Researcher: The target is an N-acetyltransferase from Rikenellaceae, possibly one domain of a larger protein. The site spans a strand, the loop after it and nearby helices. We start from a 71-residue minibinder.

Target: MKDYRFSNNTAKRRYELDLEDGQIAMIEYYLAPGGEVALTHTEVPYDHAGQGVGSQIAFKALTDIREQGSKVIPQCGFVASYIRRHPEWQELVAVRERTY

Starting binder: GKRIKIAPFPFGDDPTEIYREGDNFIVQDNDGTYRVTRKQMIDILKKHLSRREKLSDEAYRELQKLLKELQ

Here is the predicted structure of the unmutated complex.
């Protein structure tokens, strides 16, 4: 799978993957009062459907949150599903949002 | 706007969830969430319906109903 350039666009409060054709994949977020990162909306251009792009940006976003020492609140259905399919990320989920 | 889940049944190869969110059509699978046009949604519905063996009777009827509504 192609490794796209990942960035945290803090001005727009979103993670981005540069898809090299003028399009981006993104995960929008806000910073919760407790310091958690709430992931609220994921979008992948339909032209890039089925190419692993959503999984790549989810993995990179969760990795960045973990490296910051923060917890995640998966409000976005896609990210919630991703964490369910990759349960190694469950320890990153804010305690009040975890499914036990 | 509210999401309206029009999902294929759990026995499909790729779980696909189809929603309306306000004026947008949303398709979600294991690889992403996609905002699609009405024309793209029609094409997606036709593709799923052409794989009849991957659909329950309920999913088939729901997808046909949505396709008829959009055409």
């Amino acid at each position: 799978m192609k490794d796209y350039r990942f960035s945290n666009n803090t001005a727009k409060r979103r993670y981005e993957l540069d898809l090299e054709d003028g399009q981006i994949a993104m995960i929008e977020y806000y910073l919760a009062p407790g310091g958690e990162v709430a992931l609220t909306h994921t979008e992948v251009p339909y032209d890039h459907a089925g190419q692993g792009v959503g999984s790549q940006i989810a993995f990179k976003a969760l990795t960045d949150i973990r490296e910051q020492g923060s917890k995640v609140i998966p409000q976005c259905g896609f990210v919630a599903s991703y964490i369910r399919r990759h349960p190694e990320w469950q320890e990153l989920v804010a305690v009040r949002e975890r499914t036990y | 706007g509210k999401r309206i889940k029009i999902a294929p049944f759990p026995f499909g190869d790729d779980p696909t969830e189809i929603y309306r969110e306000g004026d947008n059509f949303i398709v979600q699978d294991n690889d992403g969430t996609y905002r699609v046009t009405r024309k793209q949604m029609i094409d997606i519905l036709k593709k799923h319906l052409s794989r009849r063996e991957k659909l329950s009777d309920e999913a088939y009827r729901e997808l046909q109903k949505l396709l008829k509504e959009l055409q």

How do they meet?

Modeller: All structures and outcomes here are computed, not measured. The binder's fourth strand runs along target residues E43 to Y46, with a salt bridge from binder R35 to E43. Binder Y34, V36 and I44 gather around target Y46, while the binder loop carrying N30 and D31 reaches target R85 and Q51 to G54.

Researcher: The first trial is T33V. Binder T33, in the fourth strand, makes a backbone hydrogen bond with target V44. What happens?

Modeller: Predicted binding is improved. Valine keeps that bond and adds contact with target T42 and F78. Exchanging a hydroxyl for a methyl probably suits the nonpolar surface there. This becomes the best design so far, the base for further replacements.

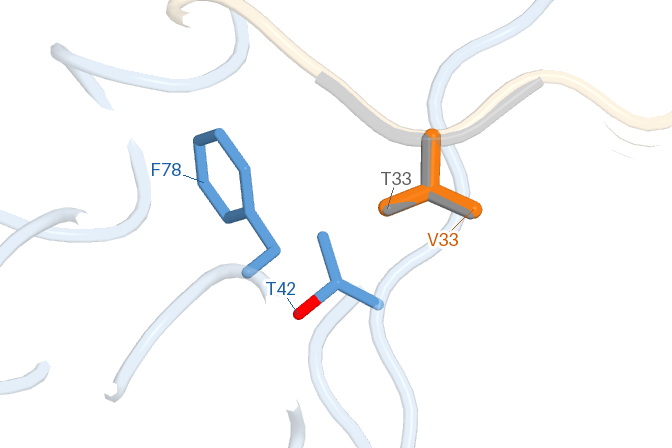
T33V beside target T42 and F78, with the old side chain gray, the new one orange and target residues blue. The close-ups each come from a single predicted structure, whose polar contacts are dashed; a bond that most other predictions lack is treated as absent in the text.

Researcher: What about N30Q? This loop asparagine lies against target R85, hydrogen bonding to it through both side chain and backbone.

Modeller: The modelled interaction gets weaker, so N30 stays. Only the backbone bond survives, suggesting that the longer side chain puts its amide out of position.

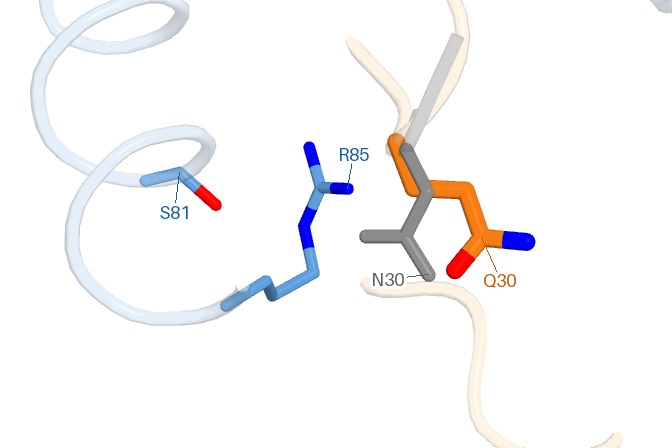
N30Q with target S81 and R85.

Researcher: Next come A7L and D29N. Binder A7, in the first strand, has no lasting target contact, and D29, in the third, grazes target F78.

Modeller: Predicted affinity increases, and both are carried forward. Neither gains a contact itself. Binder Y34 now reaches target P45, and binder D31 meets G50 while losing contact with G52 and its bond to Q51. Removing a charge near F78 may help, but the replacements cannot be credited separately.

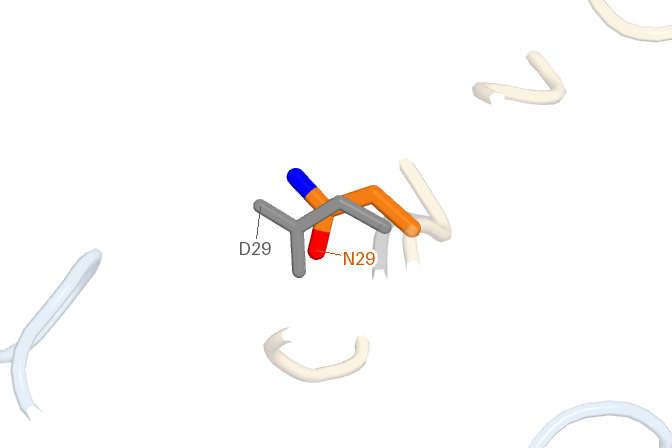
D29N, with no target residue close enough to be drawn.

Researcher: And T16V with Y34F? Binder T16, in the second strand, makes no regular target contact. Y34 rests against target V44, P45, Y46 and A49.

Modeller: Predicted binding is greatly reduced, and neither is kept. Phenylalanine loses P45 but holds the rest, and V16 stays off the target. That small difference hardly explains such a drop.

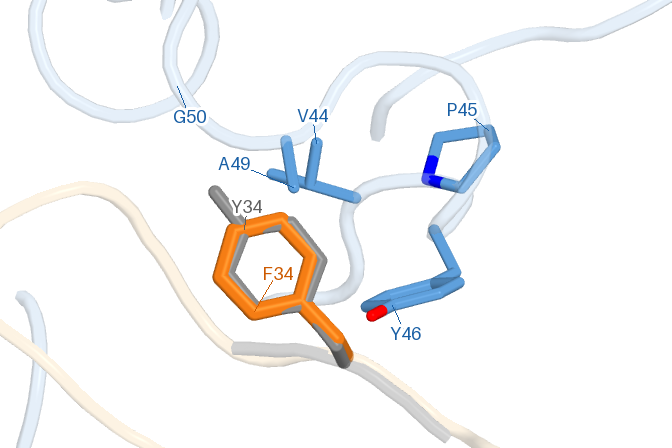
Y34F with target V44, P45, Y46, A49 and G50.

Researcher: Suppose Y34F, at that same patch, comes with K39A. Binder K39 is in the first helix, without a steady target contact.

Modeller: This pair is predicted to impair binding and is set aside. F34 again misses target P45, and A39 adds no contact. The loss is milder than before, hinting that T16V is more costly than K39A.

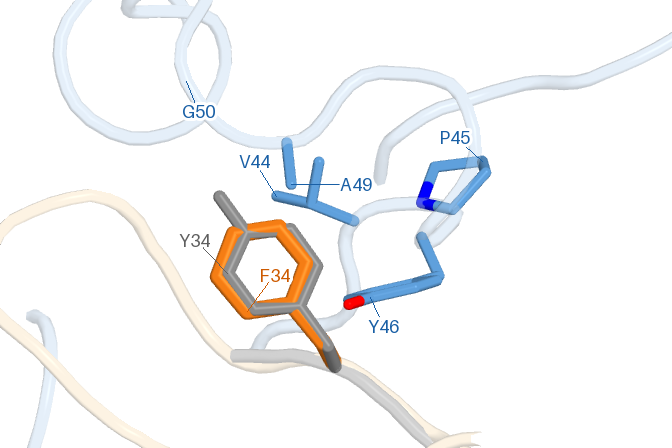
Y34F among target V44, P45, Y46, A49 and G50.

Researcher: What about Q28R, N30G and Y34Q? Binder Q28, in the third strand, touches target F78, N30 bonds to R85, and Y34 covers the patch around Y46.

Modeller: Predicted affinity decreases sharply, with no reliable placement of the binder, so all are dropped. Losing both the aromatic ring and the amide facing R85 could be responsible, as could the added charge.

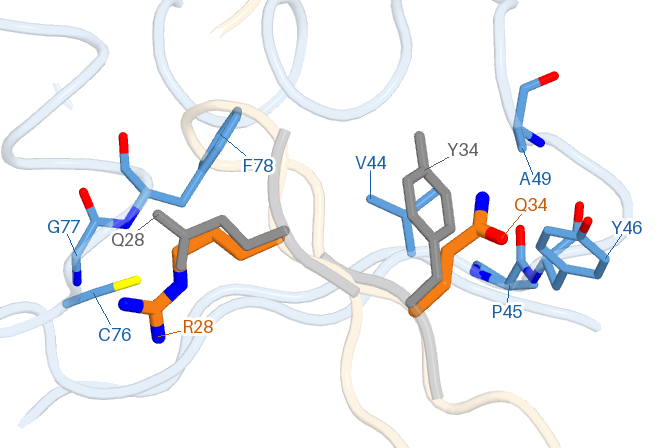
Y34Q and Q28R laid onto the earlier design's pose, near target V44 to Y46, A49 and C76 to F78.

Researcher: How do Y34H and V36I fare? Both original residues are in the binder's fourth strand and contact target Y46.

Modeller: The modelled interaction gets much weaker and its geometry is uncertain. Histidine may be too polar for this patch, or isoleucine may crowd Y46. Neither is retained.

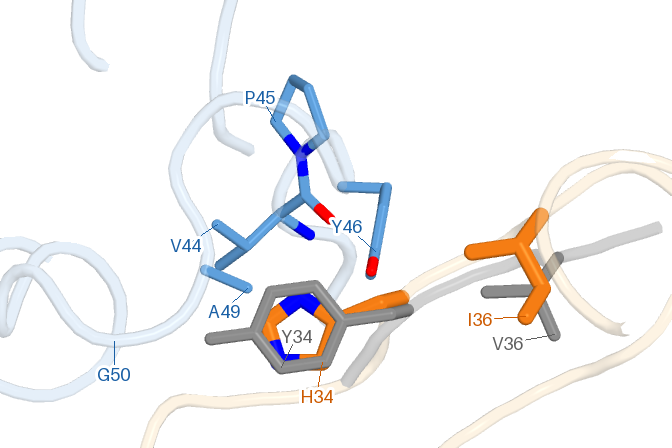
Y34H and V36I with target V44, P45, Y46, A49 and G50.

Researcher: Now P8S, Y34F and K39A. Binder P8, in the first strand, has no persistent target contact, like K39. Y34 still lies over target V44 to Y46 and A49.

Modeller: Predicted binding is improved, making this the best design so far. F34 contacts V44, Y46 and A49, while S8 and A39 stay off the target. Binder Q28 gains target G77, and binder D31 loses its snug contact with G50 and its bond to G52.

Since Y34F with K39A loses ground on the same base, P8S makes the difference in this combination. The effect is presumably indirect: serine restores a backbone NH that proline lacks, which may help the binder's sheet.

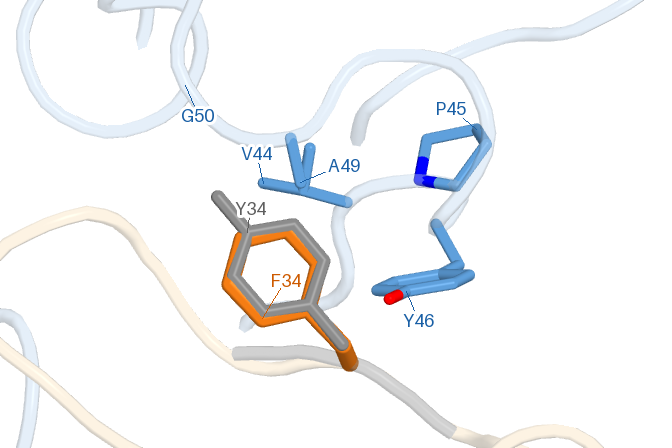
Y34F next to target V44, P45, Y46, A49 and G50.

Researcher: From that design, what does N30A do? The asparagine still leans on target R85 and hydrogen bonds to it.

Modeller: It is predicted to impair binding, so N30 remains. Alanine merely brushes target S55, F78 and R85, and its methyl cannot replace the amide's hydrogen bond, the likely cost.

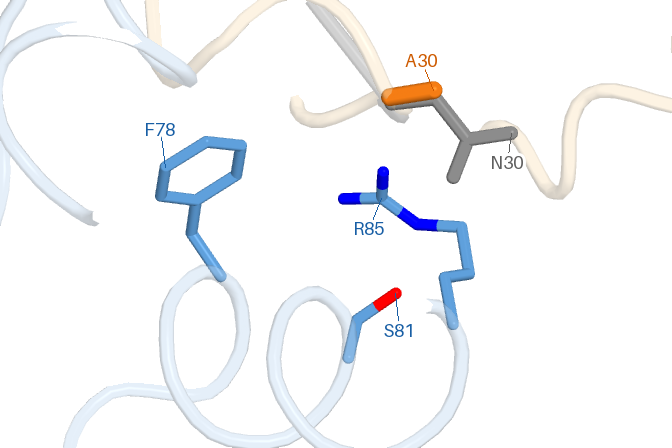
N30A with target F78, S81 and R85.

Researcher: And Q28F, where the binder's glutamine sits against target G77 and F78?

Modeller: Predicted affinity decreases, and Q28 stays. Phenylalanine touches the same residues, so the contacts do not explain the loss. An aromatic neighbour evidently does not guarantee that another ring will help.

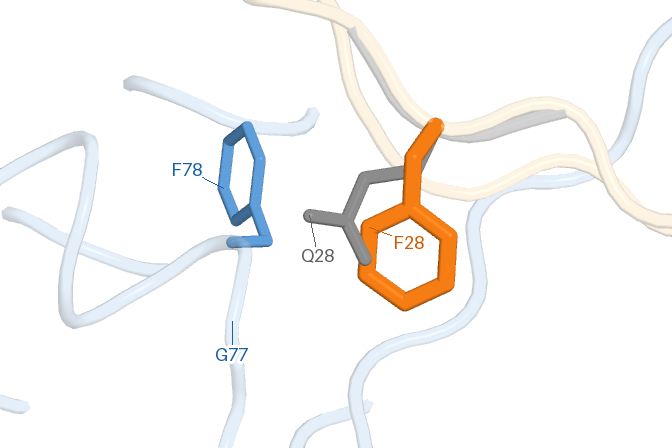
Q28F with target G77 and F78.

Researcher: Consider F34L with Q40W. Binder F34 contacts target V44, Y46 and A49, and Q40, in the first helix, also meets Y46.

Modeller: Predicted binding is strongly reduced, without a dependable bound arrangement, and the pair is discarded. Leucine may cover the patch less well than a flat ring, or tryptophan may be too bulky beside Y46.

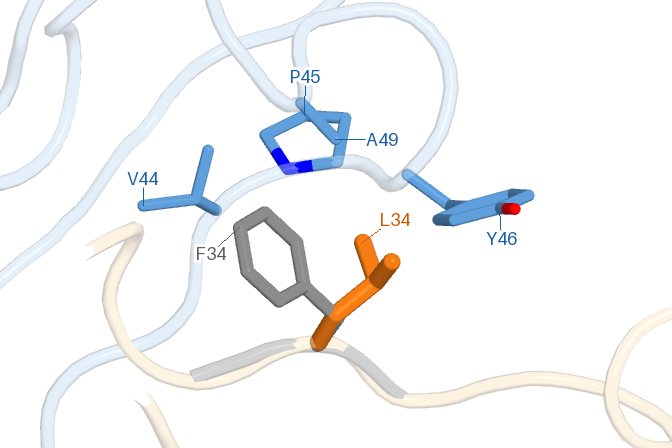
F34L laid onto the earlier design's pose, with target V44, P45, Y46 and A49.

Researcher: What of G32L? This glycine opens the binder's fourth strand, in light contact with target V44 and F78.

Modeller: The modelled interaction gets far weaker, and the binder has no clear position. Leucine may not fit, or the adjoining turn may need backbone angles that favor glycine. G32 is kept.

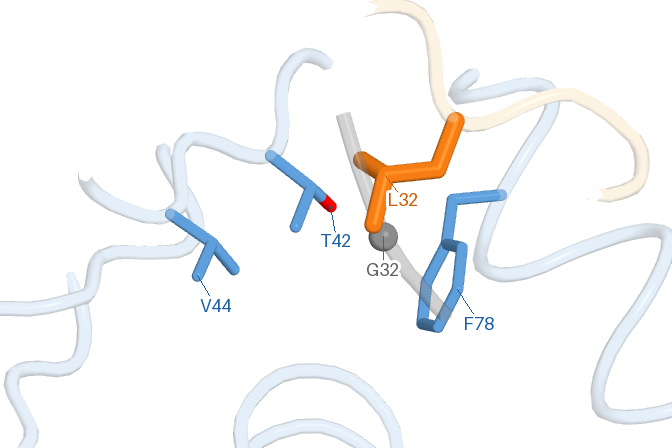
G32L with target T42, V44 and F78.

Researcher: Take F34I with Q40Y. Both original binder residues border target Y46, and F34 also reaches V44 and A49.

Modeller: Predicted affinity decreases steeply, and the docking is unreliable, so neither stays. This too removes the ring at 34 while enlarging 40, leaving poor coverage and crowding as possible causes.

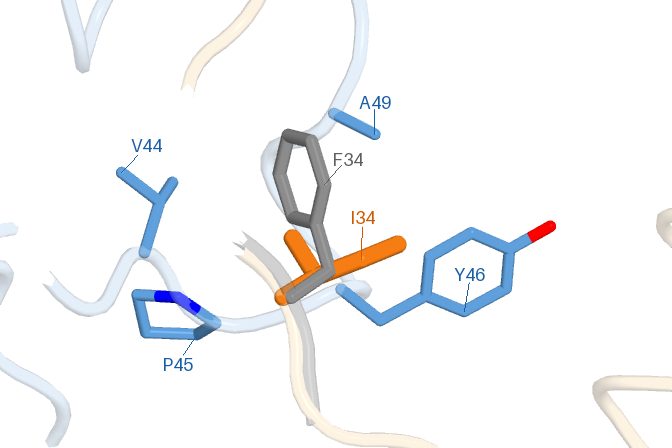
F34I laid onto the earlier design's pose, with target V44, P45, Y46 and A49.

Researcher: What about N30S, F34Y and K47E? Binder N30 bonds to target R85, F34 occupies the Y46 patch, and K47, in the first helix, skims Y46.

Modeller: Together they are predicted to impair binding severely, and none is adopted. Tyrosine regains target P45, but E47 has no lasting contact, and S30, though still against R85, bonds to it only through the backbone. Losing the amide may matter, as may the charge reversal.

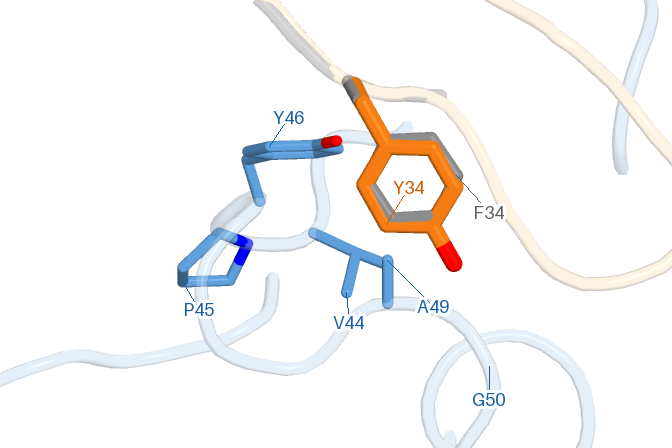
F34Y with target V44, P45, Y46, A49 and G50.

Researcher: And F34E alone, replacing the ring against target V44, Y46 and A49?

Modeller: Predicted binding is greatly reduced, with no trustworthy pose, so F34 stays. This replacement isolates the position: a carboxylate probably pays heavily for shedding water against a largely nonpolar patch.

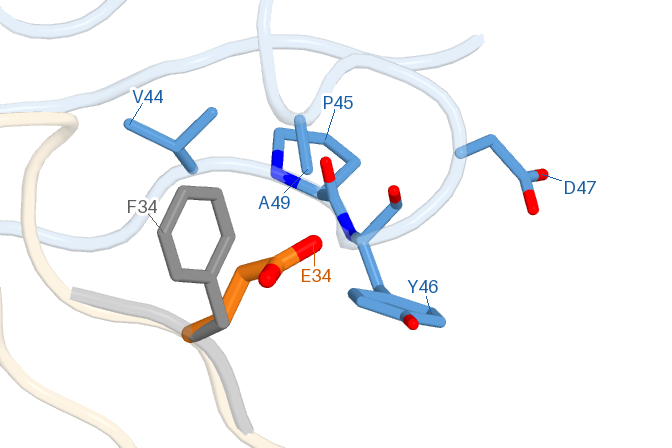
F34E laid onto the earlier design's pose, with target V44 to D47 and A49.

Researcher: Next, T16V with V33I. Binder T16 is off the interface. V33 contacts target T42 and F78 and shares a backbone bond with V44.

Modeller: The modelled interaction gets much weaker, and both are rejected. I33 keeps valine's contacts, and V16 makes none. Binder Q28 loses target F78, although binder D31 gains contact with G50 and bonds to G52 and G54. Isoleucine may shift the fit, but T16V also appears in an earlier large loss, so it is suspect too.

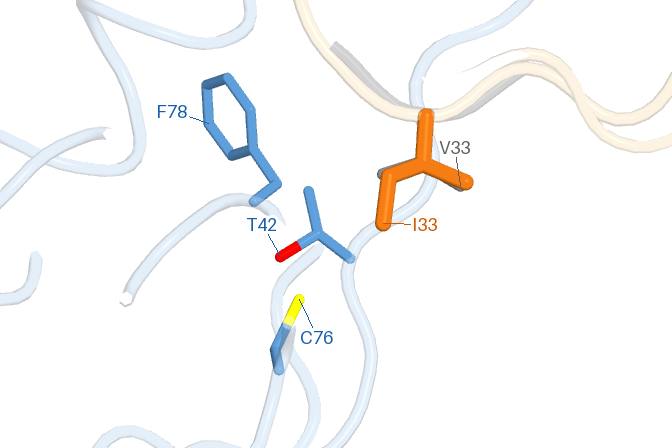
V33I with target T42, C76 and F78.

Researcher: What does D31F do? This binder loop aspartate hydrogen bonds to the backbone of target G50.

Modeller: Predicted affinity decreases sharply, and no convincing complex emerges. The target's glycine-rich loop offers backbone groups that probably suit a small polar partner better than a bulky ring. D31 remains.

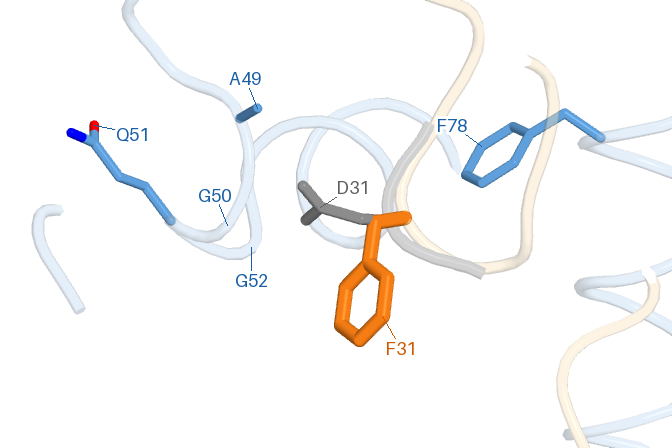
D31F with target A49 to G52 and F78.

Researcher: And N29S with F34G? Binder N29 lightly touches target F78, while F34 lies on V44, Y46 and A49.

Modeller: Predicted binding is reduced by a wide margin, the placement is uncertain, and neither is kept. Glycine leaves nothing to cover the patch and may loosen the strand, though serine's share is unknown.

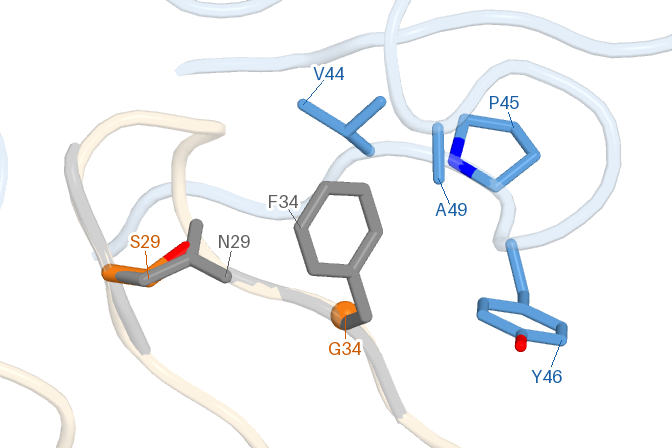
F34G and N29S laid onto the earlier design's pose, with target V44, P45, Y46 and A49.

Researcher: How about Q28V with N30F? Binder Q28 contacts target G77 and F78, and N30 bonds to R85.

Modeller: The pair is predicted to impair binding heavily and is dropped. V28 loses steady target contact, and F30 lies against R85 without a hydrogen bond. Binder D31 gains target A49, apparently too little to compensate.

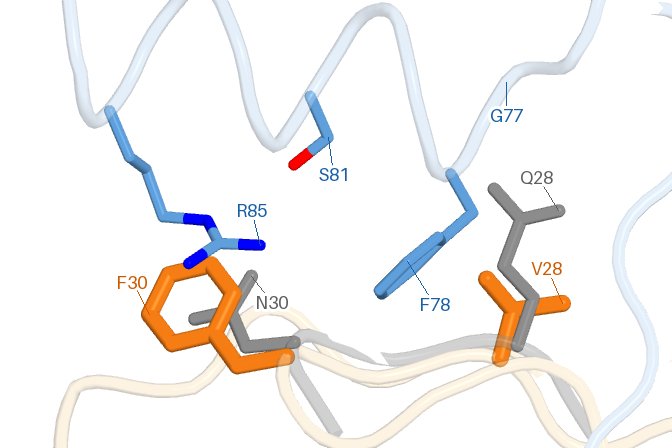
N30F and Q28V with target G77, F78, S81 and R85.

Researcher: Which design is best overall?

Modeller: The one from the eighth trial, carrying A7L, P8S, D29N, T33V, Y34F and K39A. Its predicted binding is greatly improved over the start, and its interface is modelled with confidence.

Final binder: GKRIKILSFPFGDDPTEIYREGDNFIVQNNDGVFRVTRAQMIDILKKHLSRREKLSDEAYRELQKLLKELQ

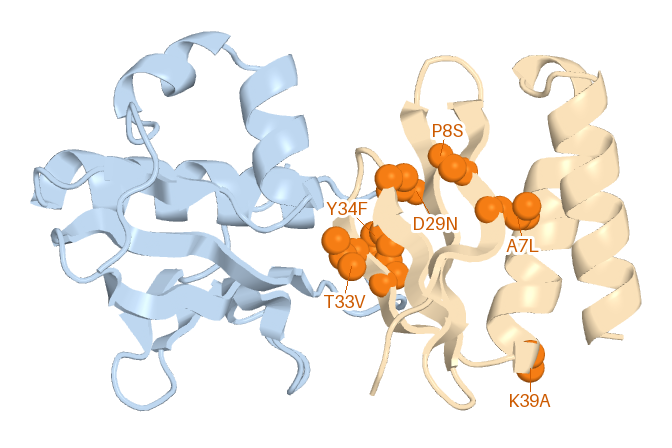
The whole final complex, with the target pale blue, the binder pale orange and side chains that differ from the start as orange spheres.

Researcher: What does this target want from a binder?

Modeller: The predictions favor a strand that bonds to the backbone of target V44, with valine at binder 33 against T42 and F78, and phenylalanine or tyrosine at 34 over V44, Y46 and A49. Binder V36, Q40 and I44 further surround target Y46, and binder R35 pairs with E43, though none of these is varied alone.

Around the turn, the predictions favor glutamine at binder 28 against target G77 and F78, asparagine at 30 for R85, aspartate at 31 for the G50 backbone, and glycine at 32. They argue against bulk at 31 or 32, a negative charge at 34 and losing the asparagine at 30. Other substitutes for the ring at 34, large aromatics at 40 and valine at 16 also look risky, though that evidence comes only from combined replacements.